Target, a DUF3795 domain-containing protein from Archaea: MSNLFSPCGINCAACPWYKGEMEPQCAGCYAVEGKPFWGTCEAFSCAAEHGVEHCGLCSDFPCREFMTRYDPREGPENALMRAGLLAYRAKYGDEEALELLEKAESYEKPE

Starting antibody Fv, with each chain numbered sequentially: VH: QVQLVQSGAEVKKPGASVKVSCKASGYTFTNYFIHWVRQAPGQGLEWMGYIVPQNGNAKYNEKFRGKATMTSDTSASTAYMELSSLRSDDTAVYYCARTTYSRLKFYDWGQGTTVTVSS VL: DIVMTQSPSTLSASVGDRVTITCKASQDVSKKLAWYQQKPGKAPKLLISDASKLASGVPSRFSGSGSGTEFTLTISSLQPDDFATYFCQQNYKGPLTFGQGTKLEIK

The two are predicted to dock like this:
């Protein structure tokens, strides 16, 4: 279980609170068992209630609640990216999913 | 659709206090942080800190520790900032703005509340 | 605290001009730099996040670049609606800090 991956596919490595750039520092969803400094995470609780490590392992995935969980200012692209990431994670595991995410974040298109 | 509506302008004397409100609508209040930012007349913007509505915790810029108190009322979807022991250099426009718990992007701002401190 | 310094403080230009505003950070902020537009009596409006990512609904004539300590905001063809004050802001490390602003005046 990786502290860099949340059950809902948020990349902790890019989060200012996880990186310690903002206070208080977040230890990651699994380390705090879904009770981060800001309260109780509903996505973590839902995954736990369904007996899965993350949403990508849920038989209802991708559910409407997951696919509509995005900031309207940024649009649904975040939800689509997180769904794809969790589907990949479900099939190939945490390490391959993290490698793909890192590659996507640093990707430079060839000329 | 997302709106942050702030309380009206205030005129205060030095030594008084003021409480500014920021009422949120169009989203789930407890899923976002509320930040406060001030702007003195003709000056730039200063970040003051944020309140976490889900649990009531606040993080302050050290410059404003002891001056500002940030709270929220989740049943009213409203954040508050109280300024104590007002001085003339507290005269400013005070904005609320929201972020998610994982990103520091201020898409949505209140309209601002002018606080004037004069003797 | 990370000090953000903008230049110029005031810039006069005509409609159609290409305008560039510079922001310097007192230490490395990676790409954690945003640009805001503010018109008199209004709240700031986010233009650019992560140094170069255009916010939703912002015209494509706005662009941002830079990394580390030096950043630029460019307006490729100035429009009358672009008369405003522009602020850079670092969100790399708390406390969050803004530049002192650049007032863009249209001739």

All structures here are computed models, and all binding outcomes are predictions rather than measurements.

## Heavy-chain Q54N

Heavy-chain Q54, in CDR-H2, lies against target W38 and G39 and hydrogen-bonds to the backbone of target T40. Applied to the starting design, Q54N is predicted to be roughly binding-neutral, so the start remains the incumbent, the best design so far. The shorter amide keeps both packing contacts but loses the hydrogen bond. Elsewhere, heavy-chain N55 leaves target W38, while heavy-chain Y32 gains a hydrogen bond to target D71 that may offset the losses.

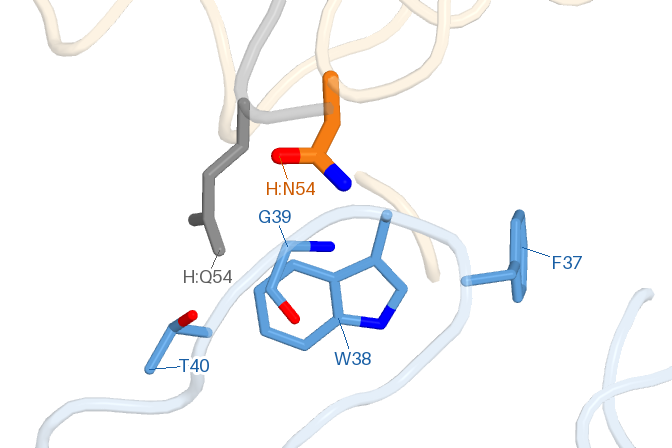
Heavy-chain Q54N beside target F37, W38, G39 and T40, with the old side chain gray, the new one orange and target residues blue. Only one of the repeated predictions is pictured each time, with dashes for its possible hydrogen bonds; the text follows the consensus of the predictions, so the two can differ.

## Heavy-chain F33Y

Heavy-chain F33, in CDR-H1, sits among the aromatic rings of target W17, F37 and W38. Predicted binding after F33Y is worse than the incumbent's. The mutant has no reliably modelled complex, but this cluster may offer the added hydroxyl too little room or no polar partner.

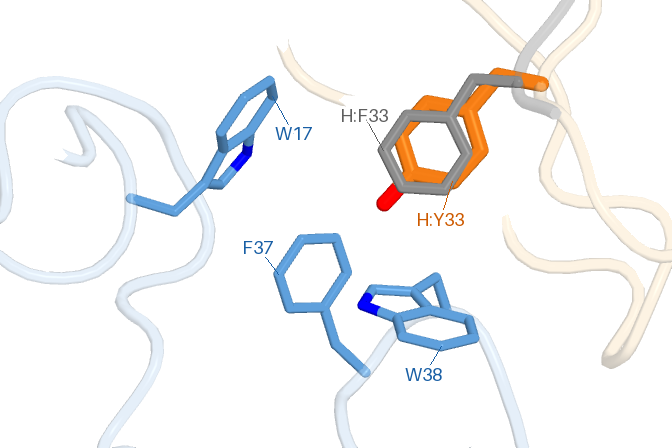
Heavy-chain F33Y with target W17, F37 and W38.

## Heavy-chain F33V

Valine replaces the same phenylalanine, putting a small branched side chain where a ring meets target W17, F37 and W38. If F33V is applied, binding is expected to go down, and F33 stays. The mutant's placement is uncertain. Taken with tyrosine, the result suggests that the site needs both the size and the nonpolar character of a phenyl ring.

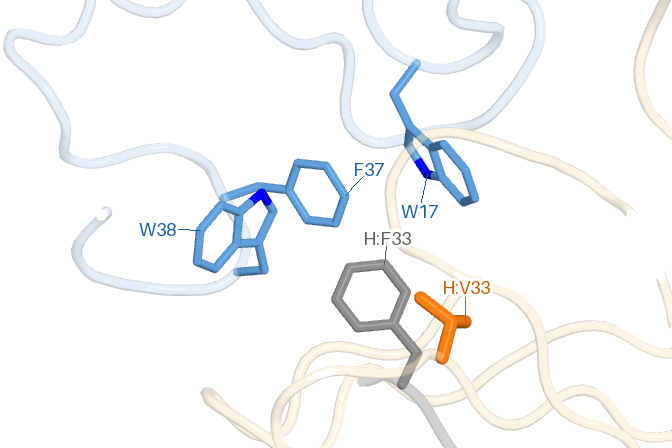
Heavy-chain F33V with target W17, F37 and W38.

## Heavy-chain S102V

Heavy-chain S102, in CDR-H3, only grazes target I10, C15, P16 and W17. The calculations indicate that S102V disfavors complex formation relative to the incumbent, so serine is kept. They yield no trustworthy contacts for valine. With several target residues close by, its extra bulk may be hard to accommodate.

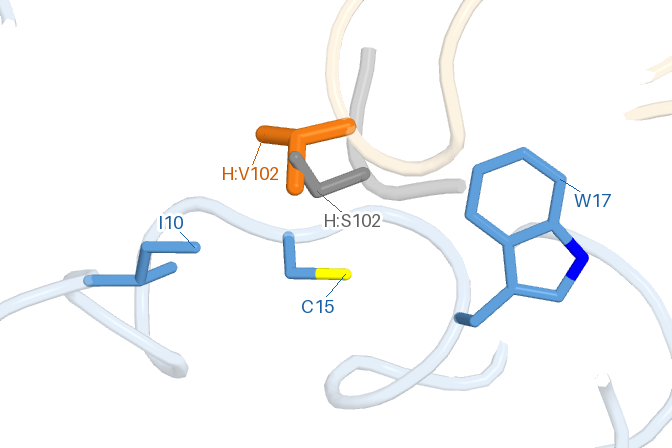
Heavy-chain S102V near target I10, C15 and W17.

## Heavy-chain L104E

Heavy-chain L104, in CDR-H3, rests on target P16 and W17 in a helix and target M22 in the following loop. The L104E mutant's predicted affinity sinks below the incumbent's, and it is set aside. No dependable binding geometry emerges. A likely cost is stripping water from a carboxylate to place it on a nonpolar patch.

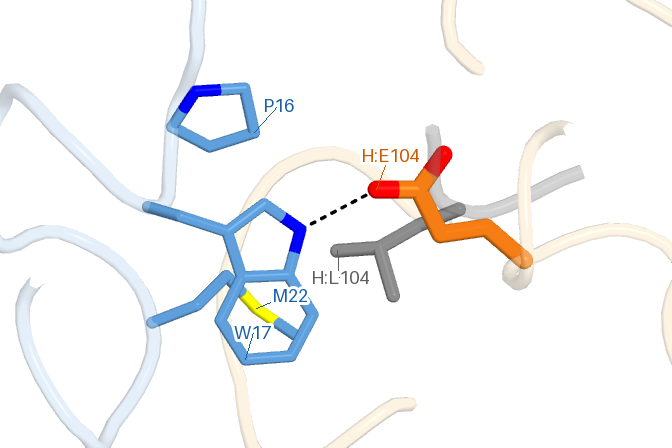
Heavy-chain L104E with target P16, W17 and M22.

## Light-chain Y92K

Light-chain Y92, in CDR-L3, leans against target E21. Applied to the incumbent, Y92K is predicted to favor binding, and this mutant becomes the new incumbent.

Lysine keeps the contact and adds a salt bridge to target E21, which the neutral tyrosine cannot make. That pairing appears to outweigh any repulsion from nearby target K19. Light-chain K93 also comes against target E21, and heavy-chain Y32 against target D71.

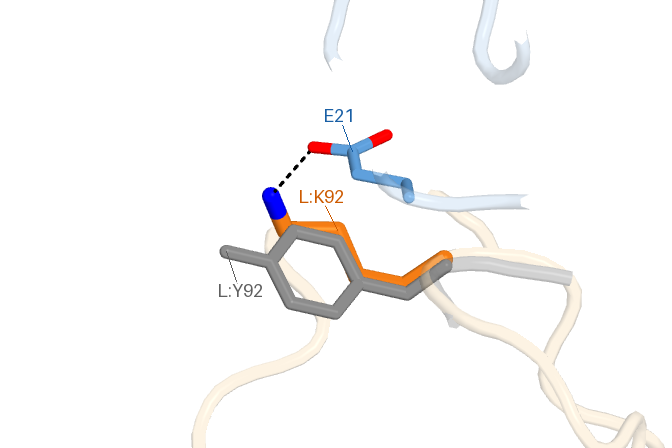
Light-chain Y92K beside target E21.

## Heavy-chain L104T

Threonine replaces the heavy-chain leucine that covers target P16, W17 and M22. Computed binding after L104T is far worse than the incumbent's, so leucine stays. The complex cannot be modelled with confidence. Threonine is neutral, so charge alone cannot explain this position's sensitivity. Both threonine and glutamate probably give up hydrophobic coverage that leucine provides.

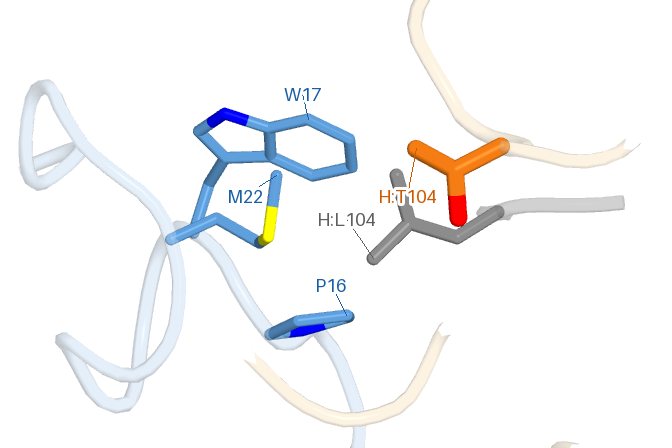
Heavy-chain L104T with target P16, W17 and M22.

## Heavy-chain N55Y

Heavy-chain N55, in CDR-H2, hydrogen-bonds to the backbone of target F37. If N55Y is applied, binding is predicted to drop steeply, and the incumbent stands. The model leaves the new contacts unresolved. A small amide suits a close approach to the target's main chain, and a bulky ring is unlikely to reproduce that geometry.

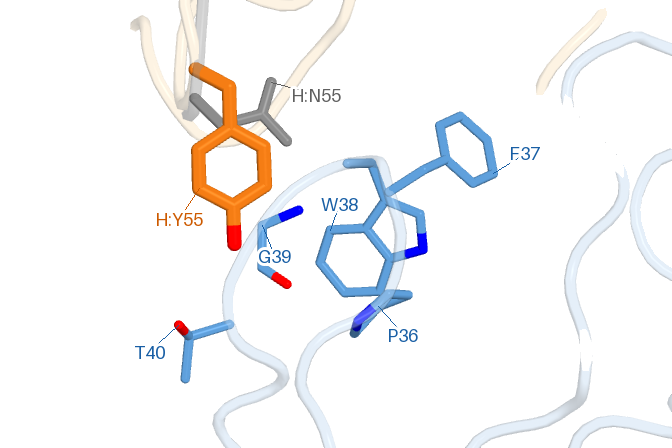
Heavy-chain N55Y along target P36, F37, W38, G39 and T40.

## Heavy-chain R103S

Heavy-chain R103, in CDR-H3, lies against target E74 and forms a salt bridge with it. The calculations indicate that R103S favors complex formation, and it joins light-chain Y92K in the incumbent.

Serine gives up the salt bridge and merely brushes target W17. Meanwhile, heavy-chain Y107 gains a hydrogen bond to target E74, and heavy-chain V52 reaches target F37. The arginine may be dispensable because heavy-chain K105 also pairs with target E74, and a smaller residue may let the loop settle better. The contacts explain the gain only in part.

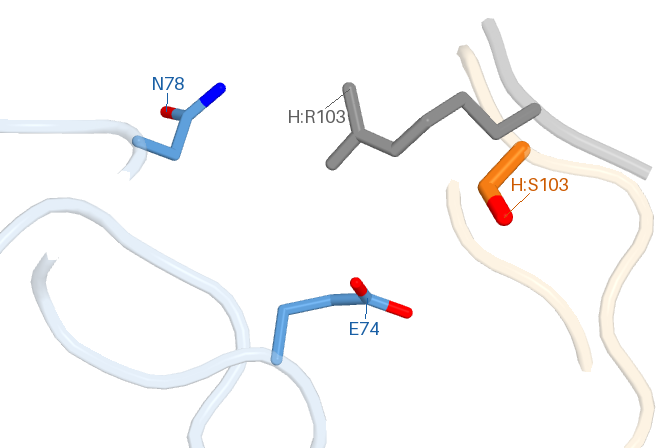
Heavy-chain R103S with target E74 and N78.

## Heavy-chain Y107Q

Heavy-chain Y107, in CDR-H3, lies along target R73 and E74 and hydrogen-bonds to the latter. The Y107Q mutant's predicted affinity stays about level with the incumbent's, and the substitution is not carried forward.

Glutamine retains only the contact with target R73. Heavy-chain V2 and Y27 now meet target P72, and heavy-chain R98 forms a salt bridge with target D71. In exchange, heavy-chain Y32 and T100 lose interactions with target D71, and heavy-chain V52 leaves target F37. The gains and losses plausibly cancel.

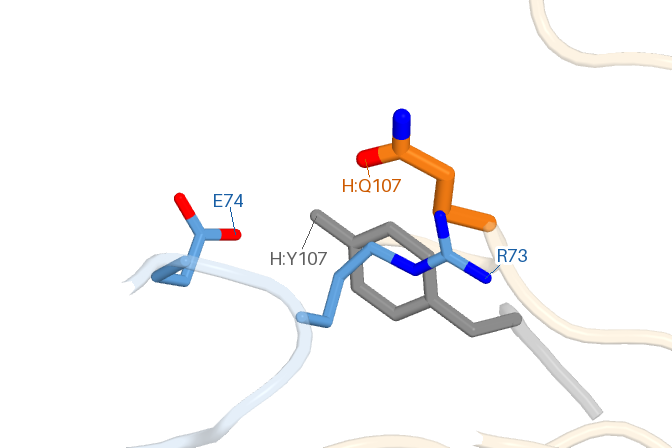
Heavy-chain Y107Q beside target R73 and E74.

## Light-chain L96N

Light-chain L96, in CDR-L3, makes only glancing contact with target M22. Applied to the incumbent, L96N is predicted to disfavor binding strongly, and leucine is retained.

Asparagine touches target M22 just as lightly, and the only contact lost is between heavy-chain V52 and target F37. That hardly accounts for so large a drop. Leucine may maintain a nonpolar environment for the methionine or support packing between the two antibody chains.

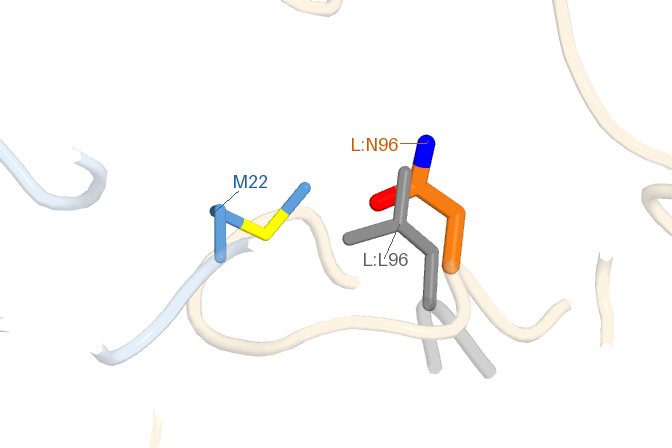
Light-chain L96N near target M22.

## Heavy-chain N55F

Phenylalanine replaces heavy-chain N55, the hydrogen-bond partner of the target F37 backbone. Modelled binding after N55F is far worse than the incumbent's, so asparagine stays.

The ring settles against target F37 and W38, and heavy-chain K105 adds contact with target E74. However, the backbone hydrogen bond disappears, as do those from heavy-chain Q54 to target T40 and heavy-chain Y32 to target D71. Both aromatic mutants at this position suggest that a ring is a poor trade for a compact polar contact.

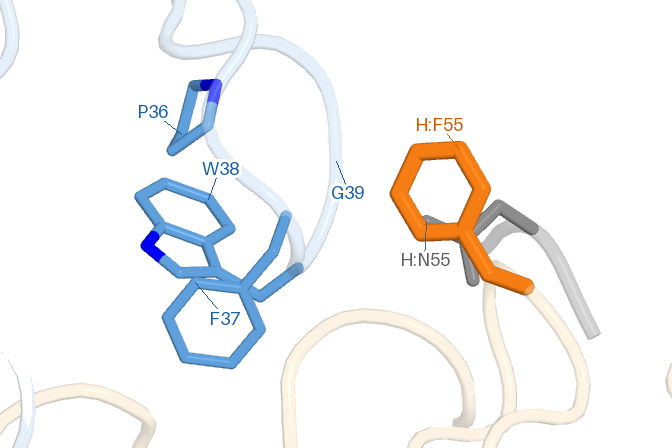
Heavy-chain N55F along target P36, F37, W38 and G39.

## Heavy-chain D108Y

Heavy-chain D108, at the end of CDR-H3, forms a salt bridge with target R73. If D108Y is applied, binding is expected to fall, leaving the incumbent unchanged.

Tyrosine rests against target R73 without balancing its charge. Heavy-chain R98 gains a salt bridge to target D71, and the heavy-chain Y107 backbone a hydrogen bond to target R73. Heavy-chain Y32 loses its hydrogen bond to target D71, and heavy-chain V52 its contact with target F37. The missing charge pair probably tips the balance.

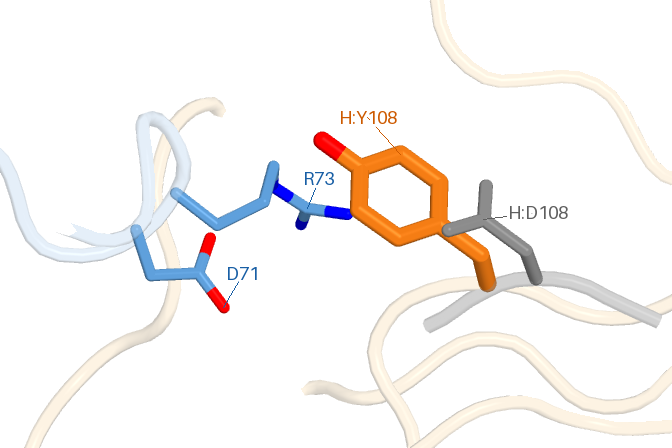
Heavy-chain D108Y with target D71 and R73.

## Heavy-chain T100Y

Heavy-chain T100, in CDR-H3, touches target D71. The calculations indicate that T100Y favors complex formation, and the substitution enters the incumbent.

Tyrosine keeps that contact, extends onto target Y70 and hydrogen-bonds to its backbone. Its longer reach and polar tip seem to suit this target loop well enough to repay the loss of the hydrogen bond between heavy-chain Y32 and target D71.

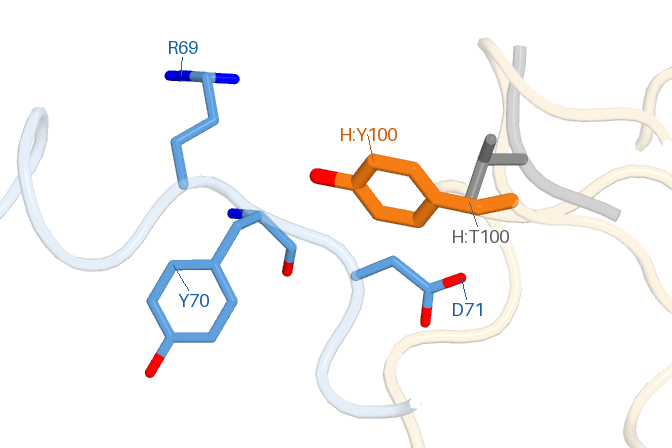
Heavy-chain T100Y beside target R69, Y70 and D71.

## Heavy-chain L104Y

Tyrosine takes the place of heavy-chain L104, which contacts target P16, W17 and M22. The L104Y mutant's computed affinity falls below the incumbent's, and leucine is kept.

The ring holds target W17 and M22 but misses target P16. Heavy-chain F33 loses contact with target W17, and heavy-chain W47 and Y50 with target M22. A new hydrogen bond from heavy-chain N57 to the target F37 backbone and closer contact between heavy-chain S102 and target W17 apparently do not compensate. All three substitutions here point to a need for leucine's shape as well as its hydrophobicity.

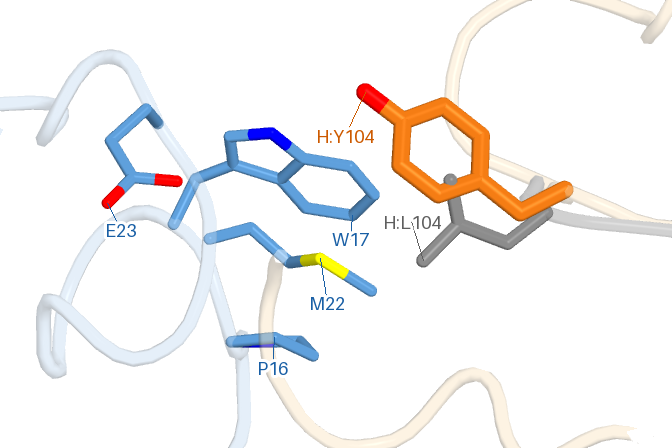
Heavy-chain L104Y with target P16, W17, M22 and E23.

## Final design

The best design of the series carries light-chain Y92K with heavy-chain R103S and T100Y. It is predicted to bind far better than the start, and its interface is modelled with confidence.

Final sequence: VH: QVQLVQSGAEVKKPGASVKVSCKASGYTFTNYFIHWVRQAPGQGLEWMGYIVPQNGNAKYNEKFRGKATMTSDTSASTAYMELSSLRSDDTAVYYCARTYYSSLKFYDWGQGTTVTVSS VL: DIVMTQSPSTLSASVGDRVTITCKASQDVSKKLAWYQQKPGKAPKLLISDASKLASGVPSRFSGSGSGTEFTLTISSLQPDDFATYFCQQNKKGPLTFGQGTKLEIK

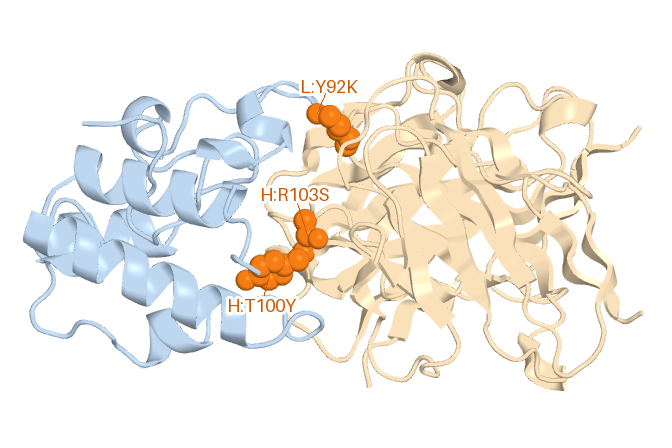
The whole final complex, with the target pale blue, the binder pale orange and the side chains that differ from the start as orange spheres.

## What this target wants from a binder

The predictions favor a closely fitted hydrophobic core. Phenylalanine at heavy-chain 33 meets target W17, F37 and W38, while leucine at heavy-chain 104 covers target P16, W17 and M22. Light-chain 96 also favors leucine over a polar amide, despite its modest contact. Heavy-chain W47, Y50, V52 and Y101 complete this surface in the model but are untested.

Around the core, the predictions favor polar contacts with the target's loops. Asparagine at heavy-chain 55 and tyrosine at heavy-chain 100 hydrogen-bond to the backbones of target F37 and Y70, respectively. Lysine at light-chain 92 pairs with target E21, and aspartate at heavy-chain 108 with target R73. Small serines suit heavy-chain 102 and 103, even at the cost of a salt bridge at 103. Heavy-chain 54 tolerates asparagine, and heavy-chain 107 glutamine.

The predictions argue against resizing the tested core residues or making them more polar, placing an aromatic ring at heavy-chain 55, adding a branched side chain at heavy-chain 102, and trading the charge at heavy-chain 108 for ring packing.